# Side-chain swaps in a minibinder against VacJ

The target is VacJ from an unclassified Candidatus Nitrotoga, possibly just one domain of the protein. The site spans several helical segments and the loops around them.

Target sequence: MNEALRFTLNRSAMQLICKQPYLDWANSFDLTQSGIWTLEQLNDDNDIFMIPQFVDPRDSVKWVEERWHVFFDNMLFDWETDETVWPKNRTLKMFLEWFDIQIHSLVWDMANEPLTIEDWSGEDNVGEDEPNGMLH

Starting minibinder, 92 residues: MSEEFRRLKDRMAELLEDPVFRKRFRKRMGVEESEDPYEKLEKVFERVDSGDEEAYEQALKVLSLMAINEKMAKAAERIAKDLKELVERRRR

Structure prediction before any mutation:
Amino acid sequence: MNEALRFTLNRSAMQLICKQPYLDWANSFDLTQSGIWTLEQLNDDNDIFMIPQFVDPRDSVKWVEERWHVFFDNMLFDWETDETVWPKNRTLKMFLEWFDIQIHSLVWDMANEPLTIEDWSGEDNVGEDEPNGMLH
Amino acid sequence: MSEEFRRLKDRMAELLEDPVFRKRFRKRMGVEESEDPYEKLEKVFERVDSGDEEAYEQALKVLSLMAINEKMAKAAERIAKDLKELVERRRR
Repeated sequence: MNEALRFTLNRSAMQLICKQPYLDWANSFDLTQSGIWTLEQLNDDNDIFMIPQFVDPRDSVKWVEERWHVFFDNMLFDWETDETVWPKNRTLKMFLEWFDIQIHSLVWDMANEPLTIEDWSGEDNVGEDEPNGMLH
Repeated sequence: MSEEFRRLKDRMAELLEDPVFRKRFRKRMGVEESEDPYEKLEKVFERVDSGDEEAYEQALKVLSLMAINEKMAKAAERIAKDLKELVERRRR
């Protein structure tokens, strides 16, 4: 084994797997979309969220559930930034009906280069808009 | 495609170099991971240049989705403003 090519991170990986209610919402308000979406298409290449690492995997799920509104907002914003079309009166129960939480407990870094952080707040004529050190 | 529309398409294509926006664009425009998102953008702008109203609305929608951070939102607003002005000139 080439030990110089692998590291562990103090993180687990989490994915939110979209379920039918999310797809129904995504299709319900924007008539300018081309084509009909399926769950398979929607769930192609889902984002990975790095979360804290826990000894008990049930704590990983609990950590996500305690922050369900942040993740729900993220998933809605990724599809449609206009909050006027977002579902109202959101709850944890709704979050769990709309998404499956999938946890992968161990993340290996197999690259030879150190991790780098890119600051997307970059400078422009309007000023500083993003905090430094934001991870993506 | 006219040079004015090509310049707008190129400005928008620069934003596709951002991996977060490129992924959002791919999902909202139905571009599978194996397909070229830049080619999709080219085709949309060819249709806009030809007067296709659906393509015009698609381009404006994509620009609205770029509001993932303040820098990209401002860039998208400028492109959207220029696109609206160009299309309105062409209609007259």

Every structure and outcome here comes from computation, not measurement. Each variant is built on and compared with the template, the best design so far. Swaps are always in the binder, and target residues are marked as such.

## Helix 2 and its neighbors

Problem: Label the variant with Arg24 to Asp and Lys71 to His as a gain, a loss or neutral for binding.

Solution: A large predicted loss. Arg24, in helix 2, rests against target Phe77 and forms a salt bridge with target Asp78, while Lys71 has no stable partner. The variant cannot be placed reliably, plausibly because Asp24 would face another negative charge.

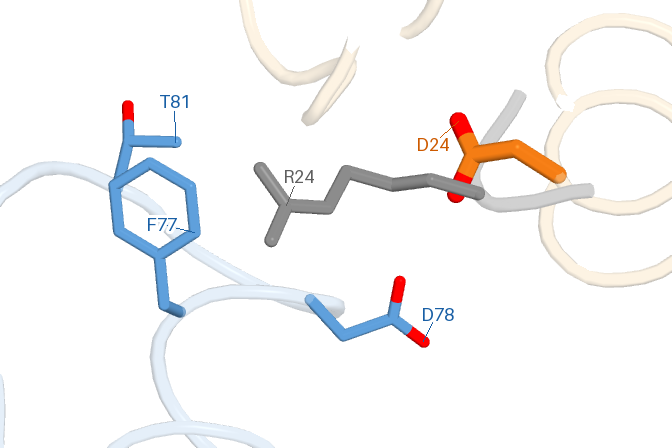
Arg24 to Asp near target Phe77, Asp78 and Thr81, with the old side chain gray, the new one orange and target residues blue. Throughout, dashed lines are the polar contacts of just the one model drawn; the discussion ignores those that don't recur across predictions.

Problem: Do Arg24 to Tyr and Gln58 to Thr leave binding intact?

Solution: No, they are predicted to impair it. Gln58, in helix 4, only grazes target Thr32 and Ser34. The binding mode becomes uncertain, perhaps because tyrosine, though uncharged, still cannot form the salt bridge to target Asp78.

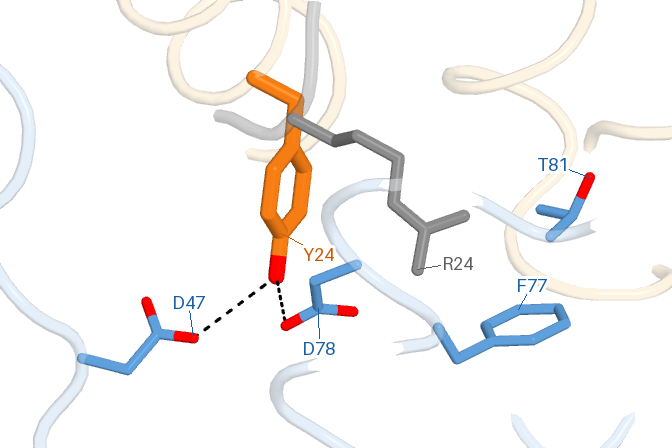
Arg24 to Tyr near target Asp47, Phe77, Asp78 and Thr81.

Problem: Suppose Arg26 to Tyr, Arg28 to His, Gln58 to Tyr and Leu65 to Phe are introduced. What happens to binding?

Solution: It would probably weaken greatly. Arg26 pairs with target Asp45. Arg28 pairs with target Asp30 and Glu80, lies against target Trp79 and hydrogen-bonds to its backbone. The other two positions make only light contact. No dependable complex emerges, and the missing arginines are likely suspects.

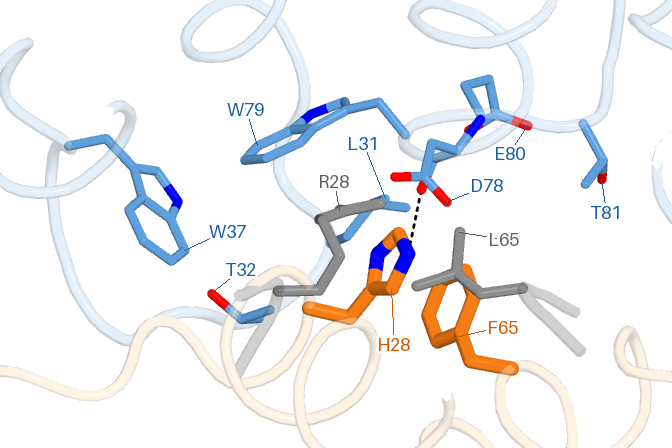
Arg28 to His and Leu65 to Phe near target Trp37, Trp79 and Glu80.

Problem: Are Asp18 to Trp, Val20 to Phe, Arg28 to Trp and Glu70 to Lys worth making?

Solution: Probably not; binding is predicted to fall sharply. Asp18 and Val20 lie against target Trp120, and Glu70 has no lasting contact. Bigger rings might crowd that tryptophan, but Arg28 also goes, and without a trustworthy placement the causes cannot be separated.

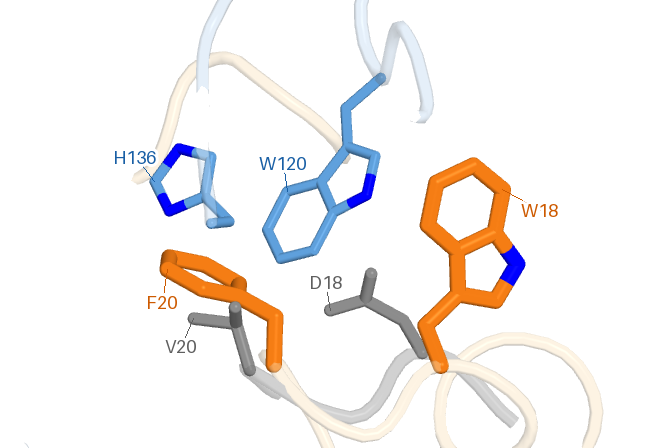
Asp18 to Trp and Val20 to Phe, overlaid on the template's pose, with target Trp120 and His136.

Problem: With Arg28 to Asn and Ile68 to Val, does the binder become less sticky toward the target?

Solution: Yes, less sticky in the prediction. Ile68, in helix 4, leans on target Phe77, and valine is one carbon smaller. Asparagine lacks both the reach and the charge of Arg28. Either change could explain why the variant finds no clear position.

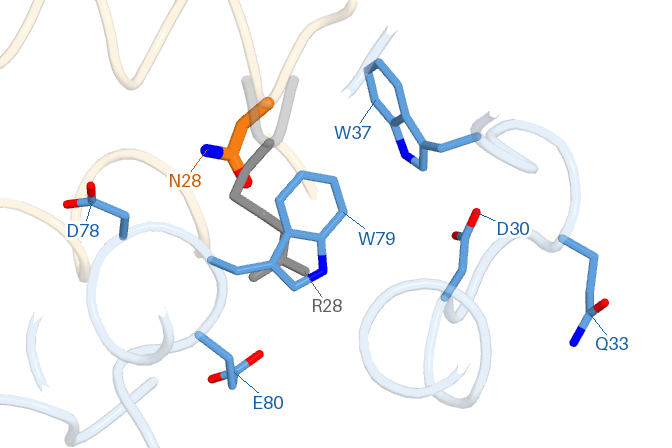
Arg28 to Asn near target Asp30, Trp79 and Glu80.

Problem: Do Val20 to Leu and Arg28 to Ile compromise binding relative to the template?

Solution: Yes, severely, as modelled. The placement is again unreliable. Leucine is a mild change beside target Trp120, whereas isoleucine can supply none of Arg28's side-chain polar bonds, making it the likelier cause. The starting design remains the template.

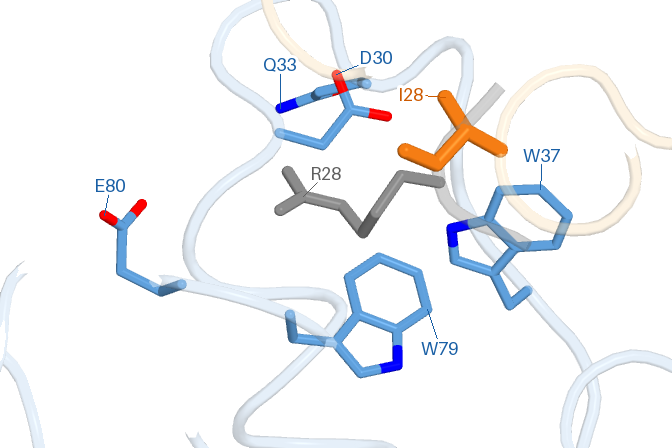
Arg28 to Ile near target Asp30, Trp79 and Glu80.

## Around target Trp120 and Asp78

Problem: Is the variant with Glu54 to Ala, Ile68 to Val, Asn69 to Lys and Lys71 to Ser a gain, a loss or neutral?

Solution: A predicted gain, and it becomes the template. Loop residue Asn69 only brushes target Trp120, but Lys69 lies against target Trp120 and Glu123 and forms a salt bridge with target Glu118. Lysine's long carbon chain and charged tip suit an aromatic ring flanked by acids.

The binder shifts: position 68 trades target Phe77 for Trp120, Glu70 gains a backbone hydrogen bond to target Glu123, and Lys27 loses its bond to target Asn46. Positions 54 and 71 have no stable contacts. Valine at 68 is evidently tolerable here, which casts suspicion on Asn28 in the earlier pairing.

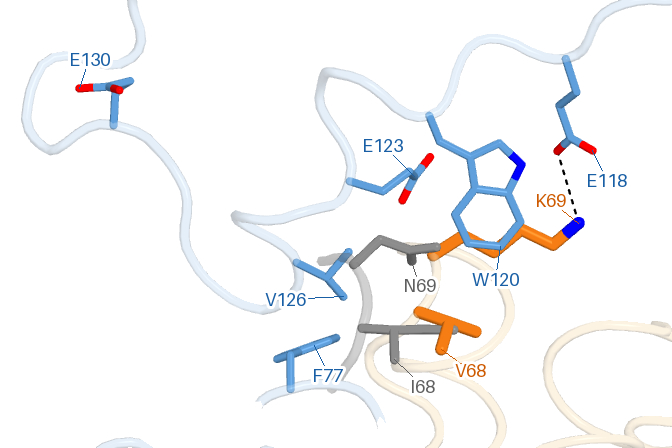
Asn69 to Lys and Ile68 to Val near target Phe77, Glu118, Trp120 and Glu123.

Problem: Does binding stay intact with Lys23 to Val, Lys27 to Ile, Arg28 to Trp and Gln58 to Met?

Solution: No, a large drop is predicted. Lys23 pairs with target Asp47 and hydrogen-bonds to the backbone of target Asp45. Lys27 bonds to the backbone of target Leu42 and Asp44, and Arg28 to that of target Trp79, while Gln58 makes no regular contact. Stripping three positive charges from helix 2 probably explains why no convincing complex forms.

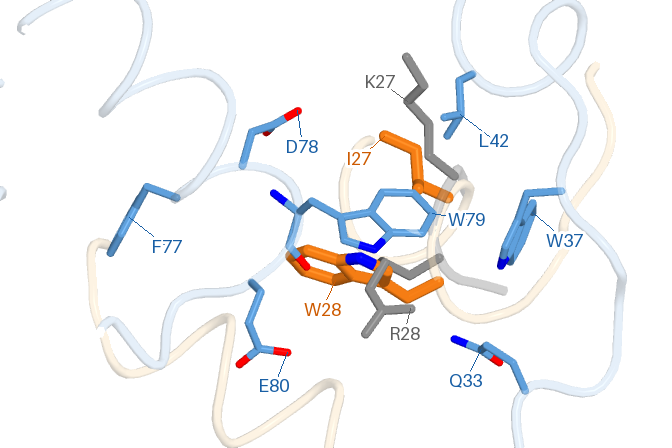
Lys27 to Ile and Arg28 to Trp, overlaid on the template's pose, near target Leu42, Asp78 and Trp79.

Problem: Suppose the binder receives Arg24 to Phe, Arg26 to Ala, Lys27 to His and Glu32 to Arg. How does binding respond?

Solution: It would probably weaken a great deal. Arg32 might relieve the repulsion between Glu32 and target Asp44. However, the salt bridges from Arg24 and Arg26 to target Asp78 and Asp45 become impossible, and histidine has less reach than Lys27. The binder's position is left unresolved.

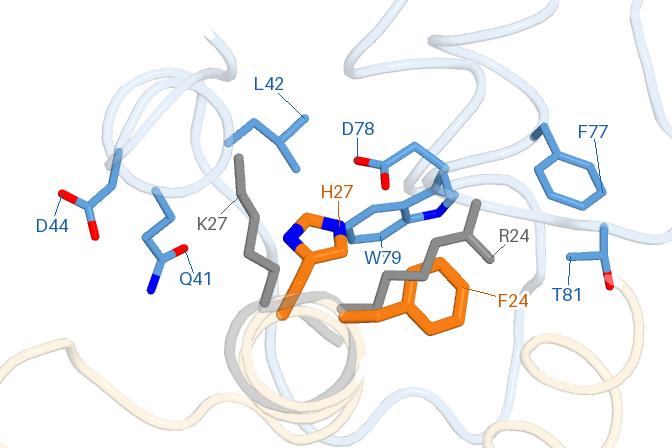
Lys27 to His and Arg24 to Phe, overlaid on the template's pose, near target Asp44, Phe77 and Asp78.

## Helix 2 and the following loop

Problem: Consider Glu32 to Pro and Glu33 to Lys. Are they worth it?

Solution: Probably, yes. A gain in binding is predicted, and both swaps carry forward. The two loop glutamates sit close to target Asp44, like charge against like. Pro32 just skims that residue, while Lys33 makes a backbone hydrogen bond to it and lies against both it and target Asp45. Relief of repulsion is a reasonable explanation.

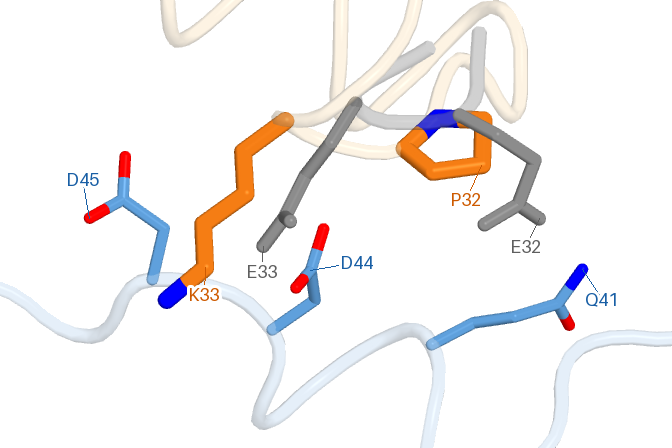
Glu33 to Lys and Glu32 to Pro near target Gln41, Asp44 and Asp45.

Problem: Do Phe21 to Leu and Met29 to Leu make the binder less sticky?

Solution: No, it is predicted to become stickier, and this is the new template. Position 21 has no stable target contact, and position 29 grazes target Trp37 both before and after. Lys23 gains a salt bridge with target Asp45, so the effect may be indirect; the swapped residues' own contacts do not explain it.

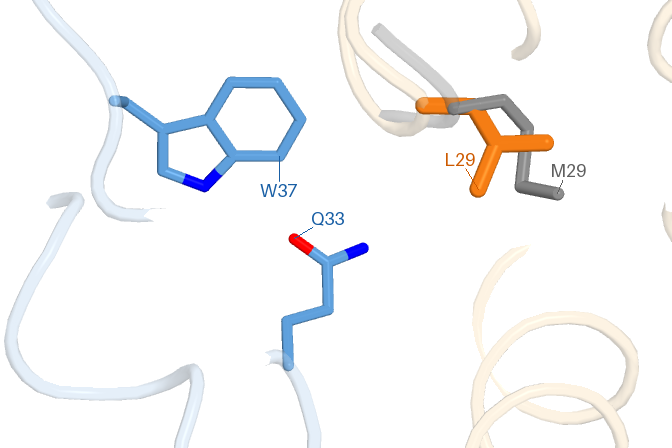
Met29 to Leu near target Gln33 and Trp37.

Problem: Do Lys23 to Tyr, Arg28 to Met and Leu29 to Tyr compromise binding?

Solution: Yes, heavily, by prediction. Tyr23 hydrogen-bonds to target Asp45 and Asp47 but forfeits both salt bridges. Met28 still lies against target Trp79, and Tyr29 loses the slight touch on target Trp37. Arg26 and Lys27 also lose their bonds to target Asp44. New contacts from Lys33, Gln58 and Leu65 do not compensate, suggesting that charge matters beyond hydrogen bonding and packing.

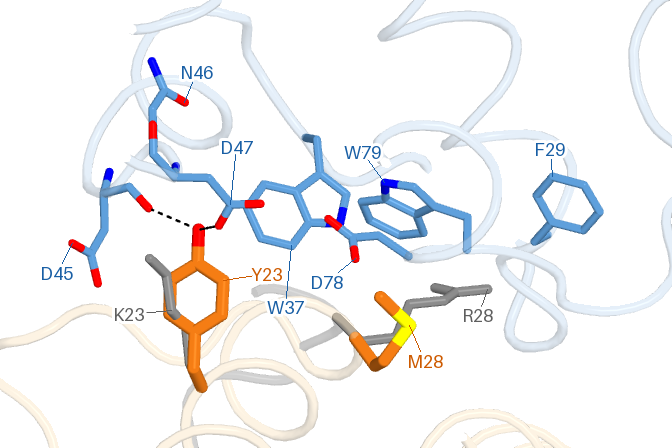
Lys23 to Tyr and Arg28 to Met near target Asp45, Asp47 and Trp79.

## Helices 3 to 5

Problem: Label the variant with Ser34 to Gly, Ser64 to Glu and Glu70 to Pro as a gain, a loss or neutral.

Solution: A predicted gain, so all three enter the template. Pro70, at the start of helix 5, sets its nonpolar ring against target Trp120, where glutamate had no lasting contact. Glu64 turns a faint touch on target Thr81 into a hydrogen bond, though it sits near the like charge of target Glu80. Position 34 stays out of contact.

The binder also shifts. Lys27 now engages target Trp37, Asp78 and Trp79, and Asp18 moves away from target Glu118, while Arg24 gives up some contact with target Phe77 and Asp78. No single swap can take the credit.

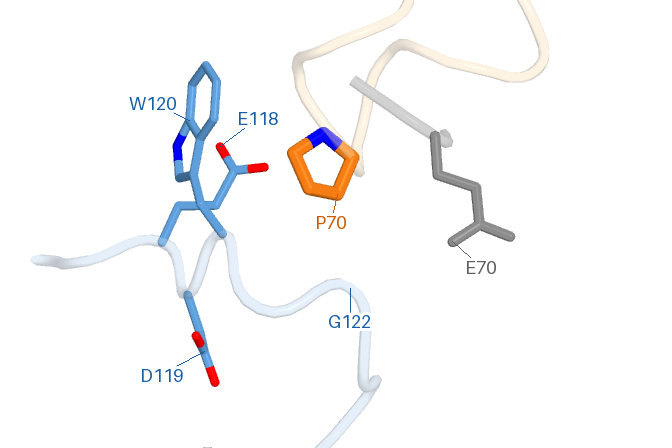
Glu70 to Pro near target Glu118, Asp119 and Trp120.

Problem: Do Lys43 to Glu, Glu46 to Arg and Ala75 to Arg leave binding intact?

Solution: Yes, it is essentially untouched in the model, and the template stays. These positions in helices 3 and 5 make no stable target contact before or after, which probably explains why their charges matter little. Pro32 loses its contact with target Gln41 at no evident cost.

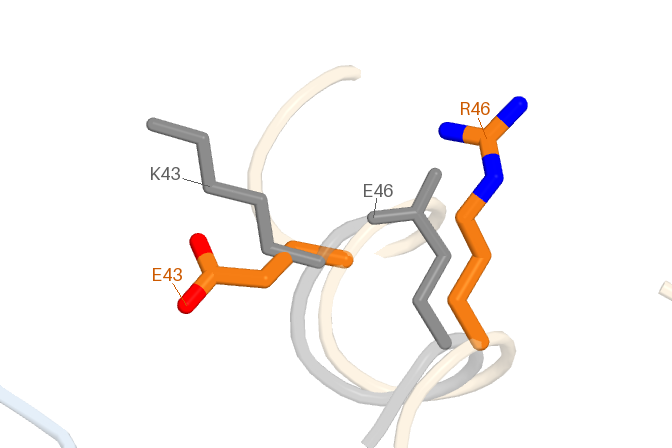
Lys43 to Glu and Glu46 to Arg, with no target residue close enough to draw.

Problem: Suppose Lys23 to Ala, Leu29 to Ile, Glu64 to Leu and Leu65 to Ile are made. What happens to binding?

Solution: It would probably weaken substantially. Ala23 loses the hold on target Asp45 and Asp47, Leu64 loses the hydrogen bond to target Thr81, and Ile65 only skims target Trp79, where leucine fits closely. Ile29 just reaches target Trp37.

The binder shifts, and Lys27 loses target Trp37 and Asp78, while Arg28 leaves target Phe29. New salt bridges from Arg24 and Lys33 to target Asp47 and Asp45 apparently cannot make up for this.

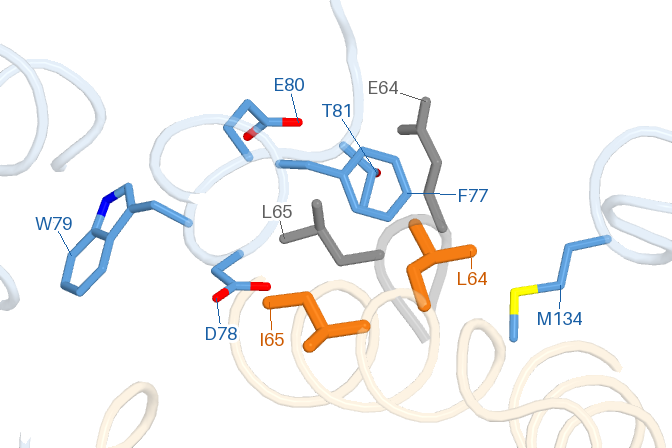
Leu65 to Ile and Glu64 to Leu near target Trp79, Glu80 and Thr81.

Problem: Are Gln58 to Ala and Asp82 to Glu worthwhile?

Solution: Not for binding; little change is expected, and the template stays. Alanine keeps only a trace of Gln58's contact with target Leu31 and Thr32, position 82 makes no stable contact, and Arg28 gains a hydrogen bond to the backbone of target Phe29. Position 58 seems peripheral.

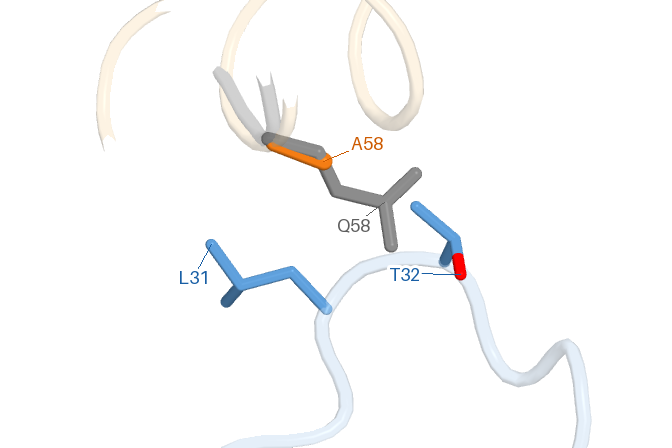
Gln58 to Ala beside target Leu31 and Thr32.

## What this target wants

The best design combines Leu21, Leu29, Pro32, Lys33, Gly34, Ala54, Glu64, Val68, Lys69, Pro70 and Ser71. It is predicted to bind far better than the start, with a confidently modelled interface.

Final sequence: MSEEFRRLKDRMAELLEDPVLRKRFRKRLGVPKGEDPYEKLEKVFERVDSGDEAAYEQALKVLELMAVKPSMAKAAERIAKDLKELVERRRR

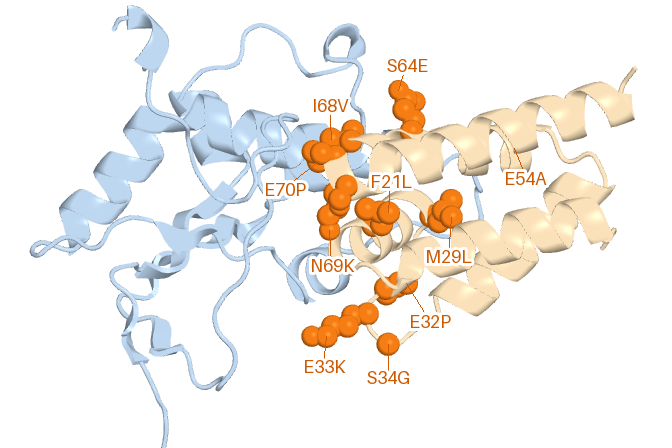
The final complex, with the target pale blue, the binder pale orange and side chains that differ from the start as orange spheres.

The predictions favor long, positive side chains on helix 2: Lys23 for target Asp47, Arg24 and Lys27 for target Asp78, and Arg28 against target Phe29 and Trp79. Every variant replacing one of these fares worse, although none changes it alone.

They also favor compact nonpolar residues at the target's aromatic rings: Val20, Val68 and Pro70 around Trp120, and Leu65 on Trp79. At the edges, Lys61 pairs with target Glu80, Glu64 bonds to target Thr81, and Lys69 and Ser71 engage target Glu118.

The predictions argue against acids at binder positions 32 and 33, near target Asp44, and against trading helix 2's positive charges for aromatic or greasy side chains.